Biochemist: The target is a DUF5798 family protein from Halobacteria, possibly just one domain of it.

Target sequence: MGLGSATKKIQQVADTAEKLYERLNEVRAQVNAMRDDVAETRTRVDAMEHRVDRQAVLLEALAEKEGIDVDQLYAEAAIEEAEPVPDAEEAIVEEAETDGGEQ

Starting binder: PSLLEQIEELMRRSAELYDRLMERFRIINIMMGKVAGRSPEAERILEALRQAGDIILDEIGEPYNISAEMRREHLAL

Backbone model:
């Protein structure tokens, strides 16, 4: 009599444990897939860095052709990138706060 | 190191690389503005560089958004 009820409770616990085990295995598979996706994402960003470097080389050559001091050009641009500046339509806007009137 | 720690390190290093790439890209855009207006030939070359940069910026944004979303899913697990 009570043996049948206890057996049913044990089966319910076992079913629940099996579902939890399956869930944990799904989580582990998702983590492995995430590792692969993150590694691929980094590879793509590295490739884009090389493309940006190529742009820089071409821009440096153009600046030299126009008689612009490349080292000074980099220094001035780095200073402006680090300063608070008003939004410019041609520039990528950062969250940095700006107060127009200085560069 | 555990698999989770390996993923976390890859994500951290990827974010650092993205930040440096964006800083470099912004510097290049400022430099292009300082070279602008020098000659018609220079303007044609600069326009080609701007168009290439727009494509790069669009591609950079997509990979970073995917990485950030996976990071949120990892934390939710």
């Amino acid at each position: 009599m009570g043996l049948g009820s206890a057996t049913k409770k044990i089966q319910q616990v076992a079913d629940t444990a099996e579902k939890l085990y399956e869930r944990l295995n799904e989580v582990r598979a998702q983590v492995n897939a995430m590792r692969d996706d993150v590694a691929e994402t980094r590879t793509r960003v590295d490739a884009m860095e090389h493309r940006v470097d190529r742009q820089a080389v071409l821009l440096e050559a153009l600046a030299e052709k126009e008689g612009i001091d490349v080292d000074q050009l980099y220094a001035e641009a780095a200073i402006e990138e680090a300063e608070p500046v008003p939004d410019a339509e041609e520039a990528i806007v950062e969250e940095a706060e700006t107060d127009g009137g200085e560069q | 190191p555990s698999l989770l720690e390996q993923i976390e390190e890859l994500m951290r290093r990827s974010a650092e690389l993205y930040d440096r790439l964006m800083e470099r890209f912004r510097i290049i855009n400022i430099m292009m503005g300082k070279v602008a207006g020098r000659s018609p030939e220079a303007e044609r070359i600069l326009e080609a560089l701007r168009q290439a940069g727009d494509i790069i910026l669009d591609e950079i944004g997509e990979p970073y958004n995917i990485s950030a979303e996976m990071r949120r899913e990892h934390l939710a697990l």

Structural biologist: All structures and binding effects here are computed from a prediction of the interface, not measured.

Biochemist: The first step pairs R13→Q with I56→D. On binder helix 1, R13 sits near the target's like-charged R42; on helix 2, I56 rests against target R51 and V52. Would the variant bind weaker or stronger?

Structural biologist: Weaker, the prediction says. Q13 hydrogen-bonds to R42, but D56 only grazes target M48, and the binder shifts. Losing isoleucine's nonpolar contact may outweigh relieving the repulsion.

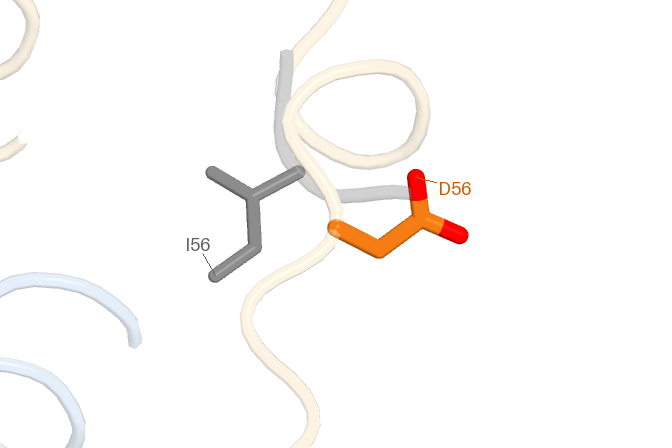
I56→D, with the old side chain gray and the new one orange; target residues, blue in these close-ups, are too distant to appear here. These views use one predicted model apiece and draw its polar contacts as dashes; the text counts only contacts that most of the models share.

Biochemist: Back on the starting design, try I55→V and I60→F in helix 2. I55 brushes target R51, and I60 lies against M48. Is binding worse or better?

Structural biologist: Far worse, as modelled, with no reliable placement for the binder. Phenylalanine may crowd M48, though the swaps aren't separated.

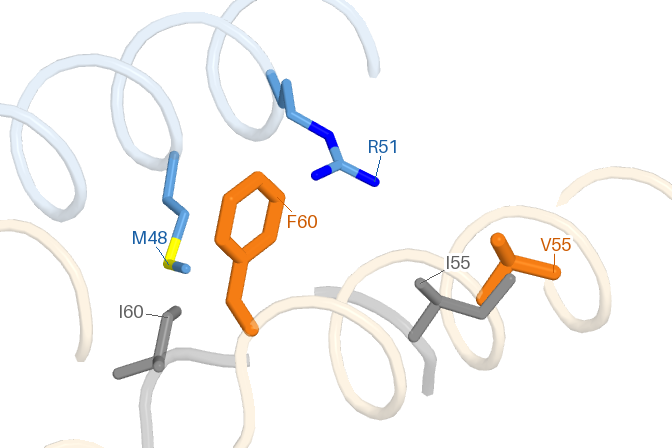
I60→F and I55→V, laid onto the earlier pose, with target M48 and R51.

Biochemist: Now R38→K and L49→K. R38, in the binder's loop, touches target E66 and I68. L49 meets target Q55, L58 and L59, and its backbone hydrogen-bonds to Q55. Would the binder lose grip?

Structural biologist: Yes, its predicted grip loosens greatly, and no convincing complex emerges. Putting lysine's charge among leucines is the likelier culprit.

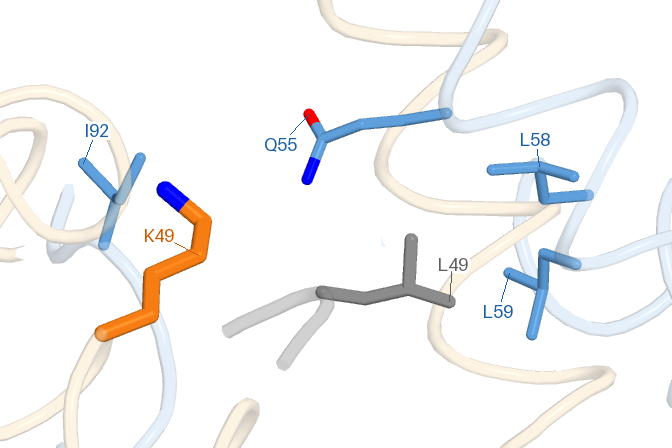
L49→K, laid onto the earlier pose, with target Q55, L58, L59 and I92.

Biochemist: M31→Y changes a helix 1 residue touching target L59, L73, Y74 and A77. What's the effect?

Structural biologist: Positive, by prediction, making this the best design so far. The binder shifts, and Y31 meets target L59, L62, A63, I68 and L73, hydrogen-bonding to the backbone of L62 and A63. The ring plausibly fills that hydrophobic patch while its hydroxyl anchors it.

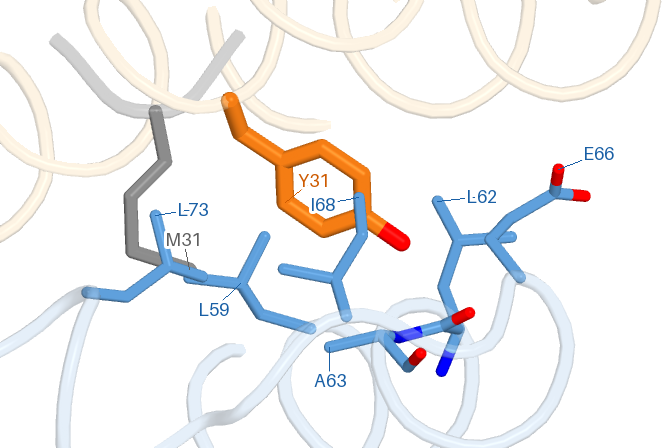
M31→Y, with target L59, L62, A63, E66, I68 and L73.

Biochemist: Keeping Y31, try R24→F. R24 now hydrogen-bonds to the backbone of target V52 and leans on A56 and L59. Which way does the swap push binding?

Structural biologist: Nowhere much in the model, so R24 stays. F24 lies against target Q55 and L59, perhaps trading the hydrogen bond for comparable nonpolar contact.

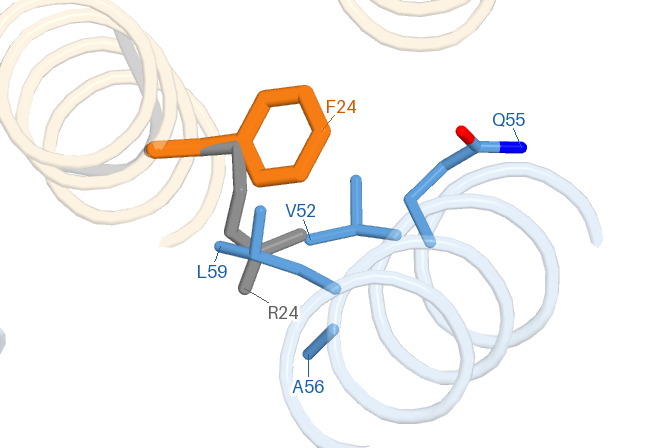
R24→F, with target V52, Q55, A56 and L59.

Biochemist: Binder R20 touches target V52 and forms a salt bridge with D53. Would R20→K bind weaker or stronger?

Structural biologist: Probably neither; the predictions are roughly equal. K20 loses V52 but keeps the bridge, suggesting either positive side chain serves.

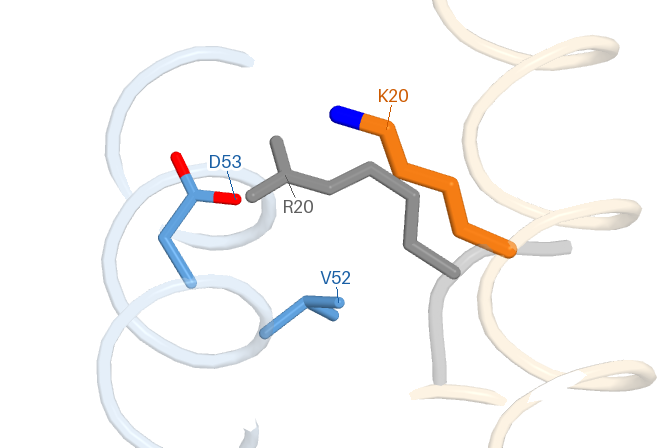
R20→K, with target V52 and D53.

Biochemist: Next come L21→F and E59→K. Binder L21 touches target V52, while E59 contacts M48 and pairs with R51. Worse or better?

Structural biologist: Predicted binding is worse. F21 still touches V52, but K59 loses the salt bridge and only skims M48. Placing a positive charge near R51 probably hurts, though the ring could contribute.

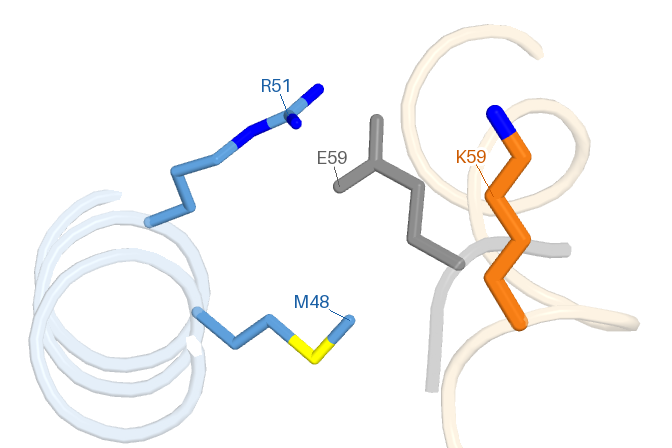
E59→K, with target M48 and R51.

Biochemist: Take R13→K with R24→Q. R13, still near target R42, now touches V45 and bridges to D46 and E49. R24 holds target V52's backbone, A56 and L59. Would the grip loosen?

Structural biologist: Yes, it's expected to. K13 keeps both bridges, and Q24 hydrogen-bonds to V52's backbone and Q55 but leaves A56 and L59. The binder shifts, losing its links from S39 to target E66 and from E41 to target K65, which may explain the decline.

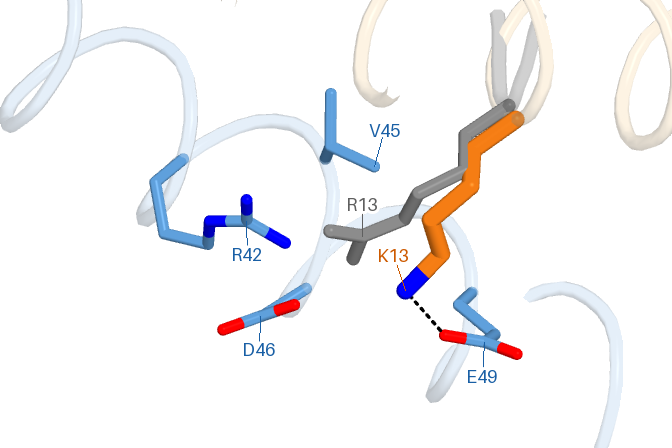
R13→K, with target R42, V45, D46 and E49.

Biochemist: What about R13→K with I56→Q? R13 bridges to target D46 and E49, and I56 touches target M48, R51 and V52. The effect?

Structural biologist: Negative, strongly so in the prediction. The binder moves, K13 loses its bridges and just grazes target V38, and Q56 retains only M48. A polar residue at 56 may fit poorly, but position 13 changes too.

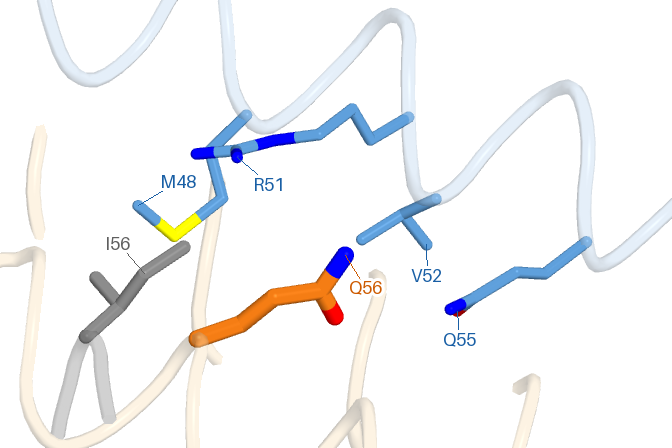
I56→Q, with target M48, R51, V52 and Q55.

Biochemist: Binder L10 nestles among target V38, T41, R42 and V45. In which direction does L10→Y push binding?

Structural biologist: Sharply downward, as computed, leaving no dependable binding arrangement. Tyrosine is probably too bulky for that space.

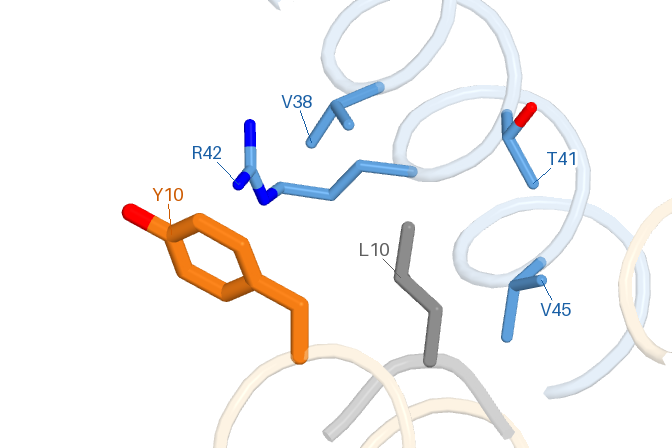
L10→Y, laid onto the earlier pose, with target V38, T41, R42 and V45.

Biochemist: Binder I30 rests on target L73, E76 and A77. Would I30→F bind weaker or stronger?

Structural biologist: Much weaker, most likely; the prediction can't settle on a complex. The rigid ring may hold the helices apart.

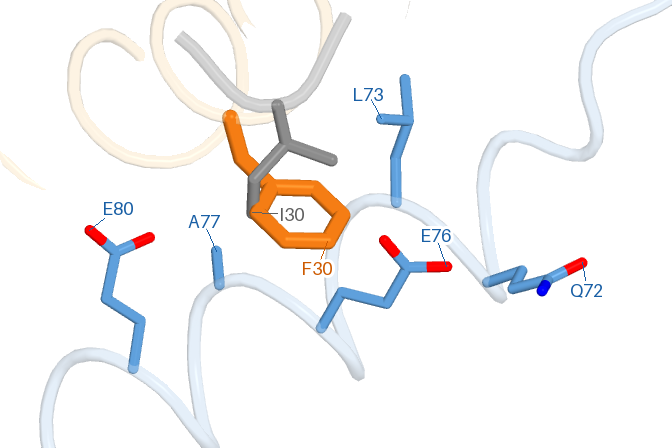
I30→F, laid onto the earlier pose, with target Q72, L73, E76, A77 and E80.

Biochemist: Consider Q6→R and H74→Y. Binder Q6 hydrogen-bonds to target R42, and H74 touches target M34. Worse or better?

Structural biologist: Worse, according to the model. The binder shifts, R6 merely brushes target V38, and Y74 finds no lasting partner. Repulsion from R42 could matter, as could losing M34.

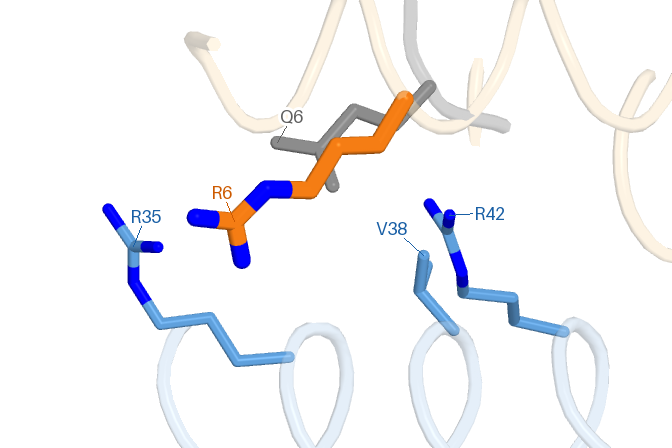
Q6→R, with target R35, V38 and R42.

Biochemist: Binder E73, on helix 2, only grazes target M34. Would E73→M cost any grip?

Structural biologist: No, the predicted grip stays about the same. M73 settles against target M34 and D37, but the binder shifts and loses polar links to target K65 and E66, possibly cancelling the gain.

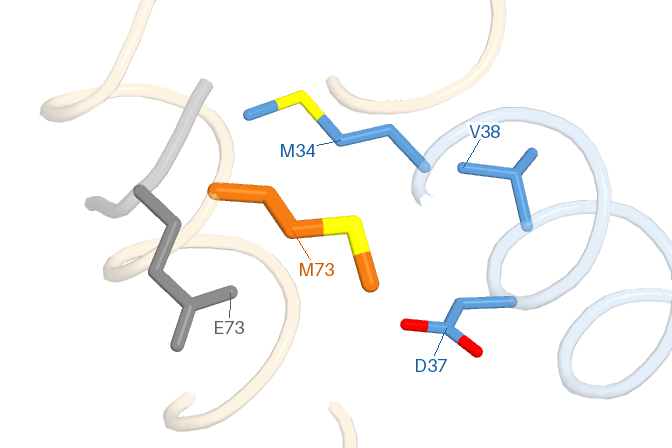
E73→M, with target M34, D37 and V38.

Biochemist: Now R24→N with Y31→M. R24 contacts target V52's backbone, A56 and L59. Y31 occupies the patch from target L59 to L73, with its hydrogen bonds to the backbone. The effect?

Structural biologist: Positive, in the prediction, and this becomes the best design so far. N24 hydrogen-bonds to V52's backbone and Q55 while keeping A56 and L59. M31 gives up tyrosine's hydrogen bonds but touches L59, L62, A63 and L73. Since this restores the original methionine, only N24 distinguishes the design from the start. Its short amide seems to combine polar bonds with a close fit that the longer glutamine lacks.

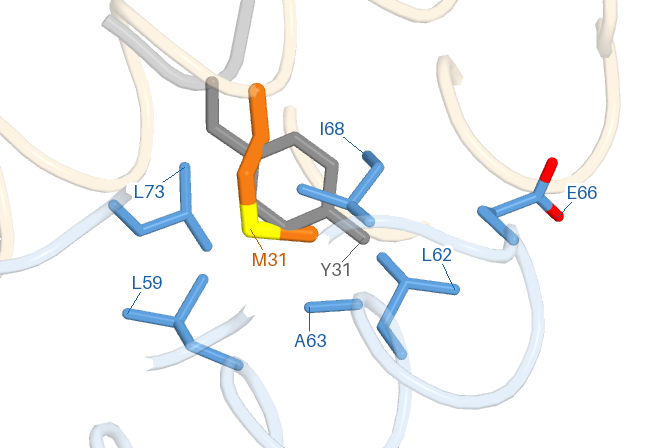
Y31→M, with target L59, L62, A63, E66, I68 and L73.

Biochemist: Carrying N24 and M31 forward, try I56→L. I56 lies against target R51 and V52. Which way does binding go?

Structural biologist: It stays put, computationally. L56 touches target M48 and R51, so a similar hydrophobic residue appears to suffice.

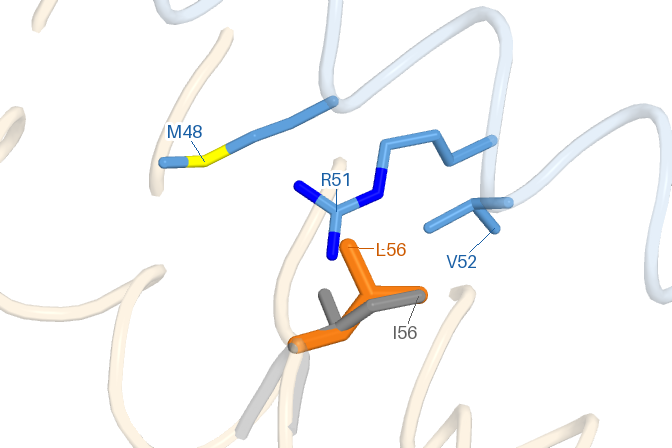
I56→L, with target M48, R51 and V52.

Biochemist: Binder L21 now only skims target V52 and Q55. Would L21→A bind weaker or stronger?

Structural biologist: Probably neither; they're modelled as about equal. A21 still grazes V52, and leucine apparently adds little in this pose.

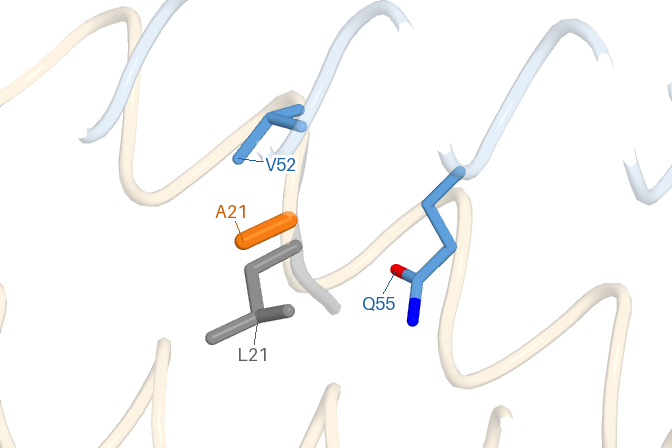
L21→A, with target V52 and Q55.

Biochemist: Binder N65, on helix 2, has no consistent target partner. Is N65→D worse or better?

Structural biologist: Neither; predicted binding is essentially unchanged. D65 also lacks a partner, so the added charge presumably goes unfelt.

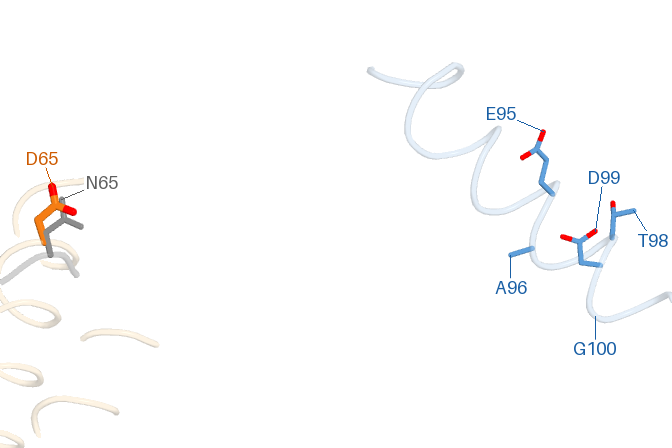
N65→D, with target E95, A96, T98, D99 and G100.

Biochemist: Binder E9, on helix 1, makes no persistent contact either. Would E9→D loosen the grip?

Structural biologist: No, the expected grip holds about level. D9 keeps the charge and likewise stays out of the interface.

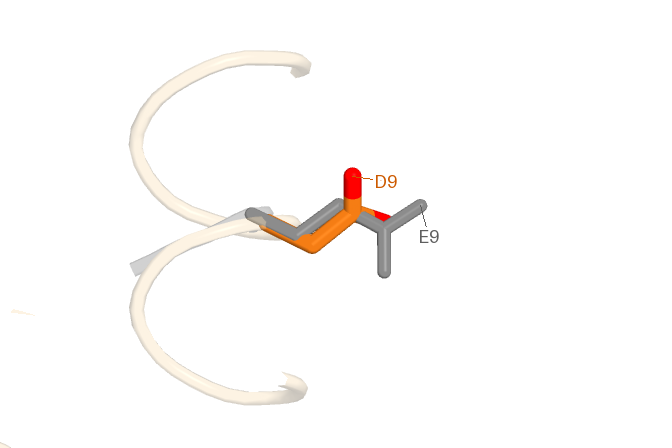
E9→D, with no target residue near enough to be drawn.

Biochemist: Which design is best overall?

Structural biologist: The starting binder with R24→N alone. It is predicted to bind far better than the start, with a confidently modelled interface.

Its sequence is: PSLLEQIEELMRRSAELYDRLMENFRIINIMMGKVAGRSPEAERILEALRQAGDIILDEIGEPYNISAEMRREHLAL

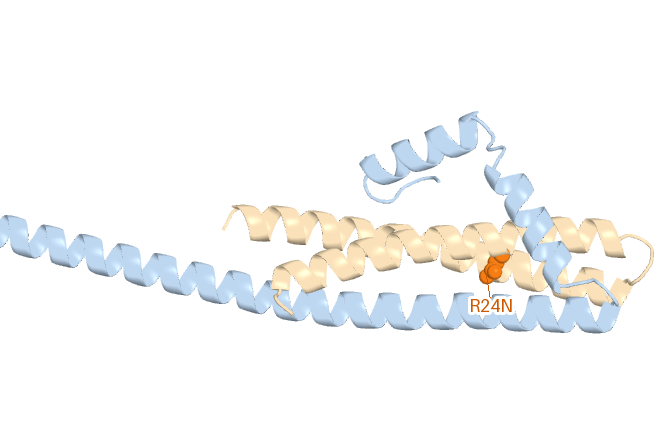
The final complex, with the target pale blue, the binder pale orange and the side chain differing from the start as orange spheres.

Biochemist: So what does this target want from a binder?

Structural biologist: The predictions favor nonpolar, non-aromatic side chains along most of its helical surface. Binder L10 fits between target V38 and V45, I56 and I60 cover M48 to V52, L49 meets L58 and L59, and I27, I30 and M31 cover the patch around L59 and L73. Position 31 also accepts tyrosine. At 24, they favor asparagine, bonding to target Q55 and the V52 backbone.

Around that core, they favor complementary polar partners: binder Q6 for target R42, R13 for D46 and E49, arginine or lysine at 20 for D53, and E59 for R51. Binder positions 9, 21, 65 and 73 tolerate the swaps tried.

The clearest things to avoid are aromatic rings at binder positions 10 and 30. On the less certain evidence of paired swaps, the predictions also disfavor a ring at 60, polar or charged side chains at 49 and 56, and positive charges at 6 and 59, near the target's arginines.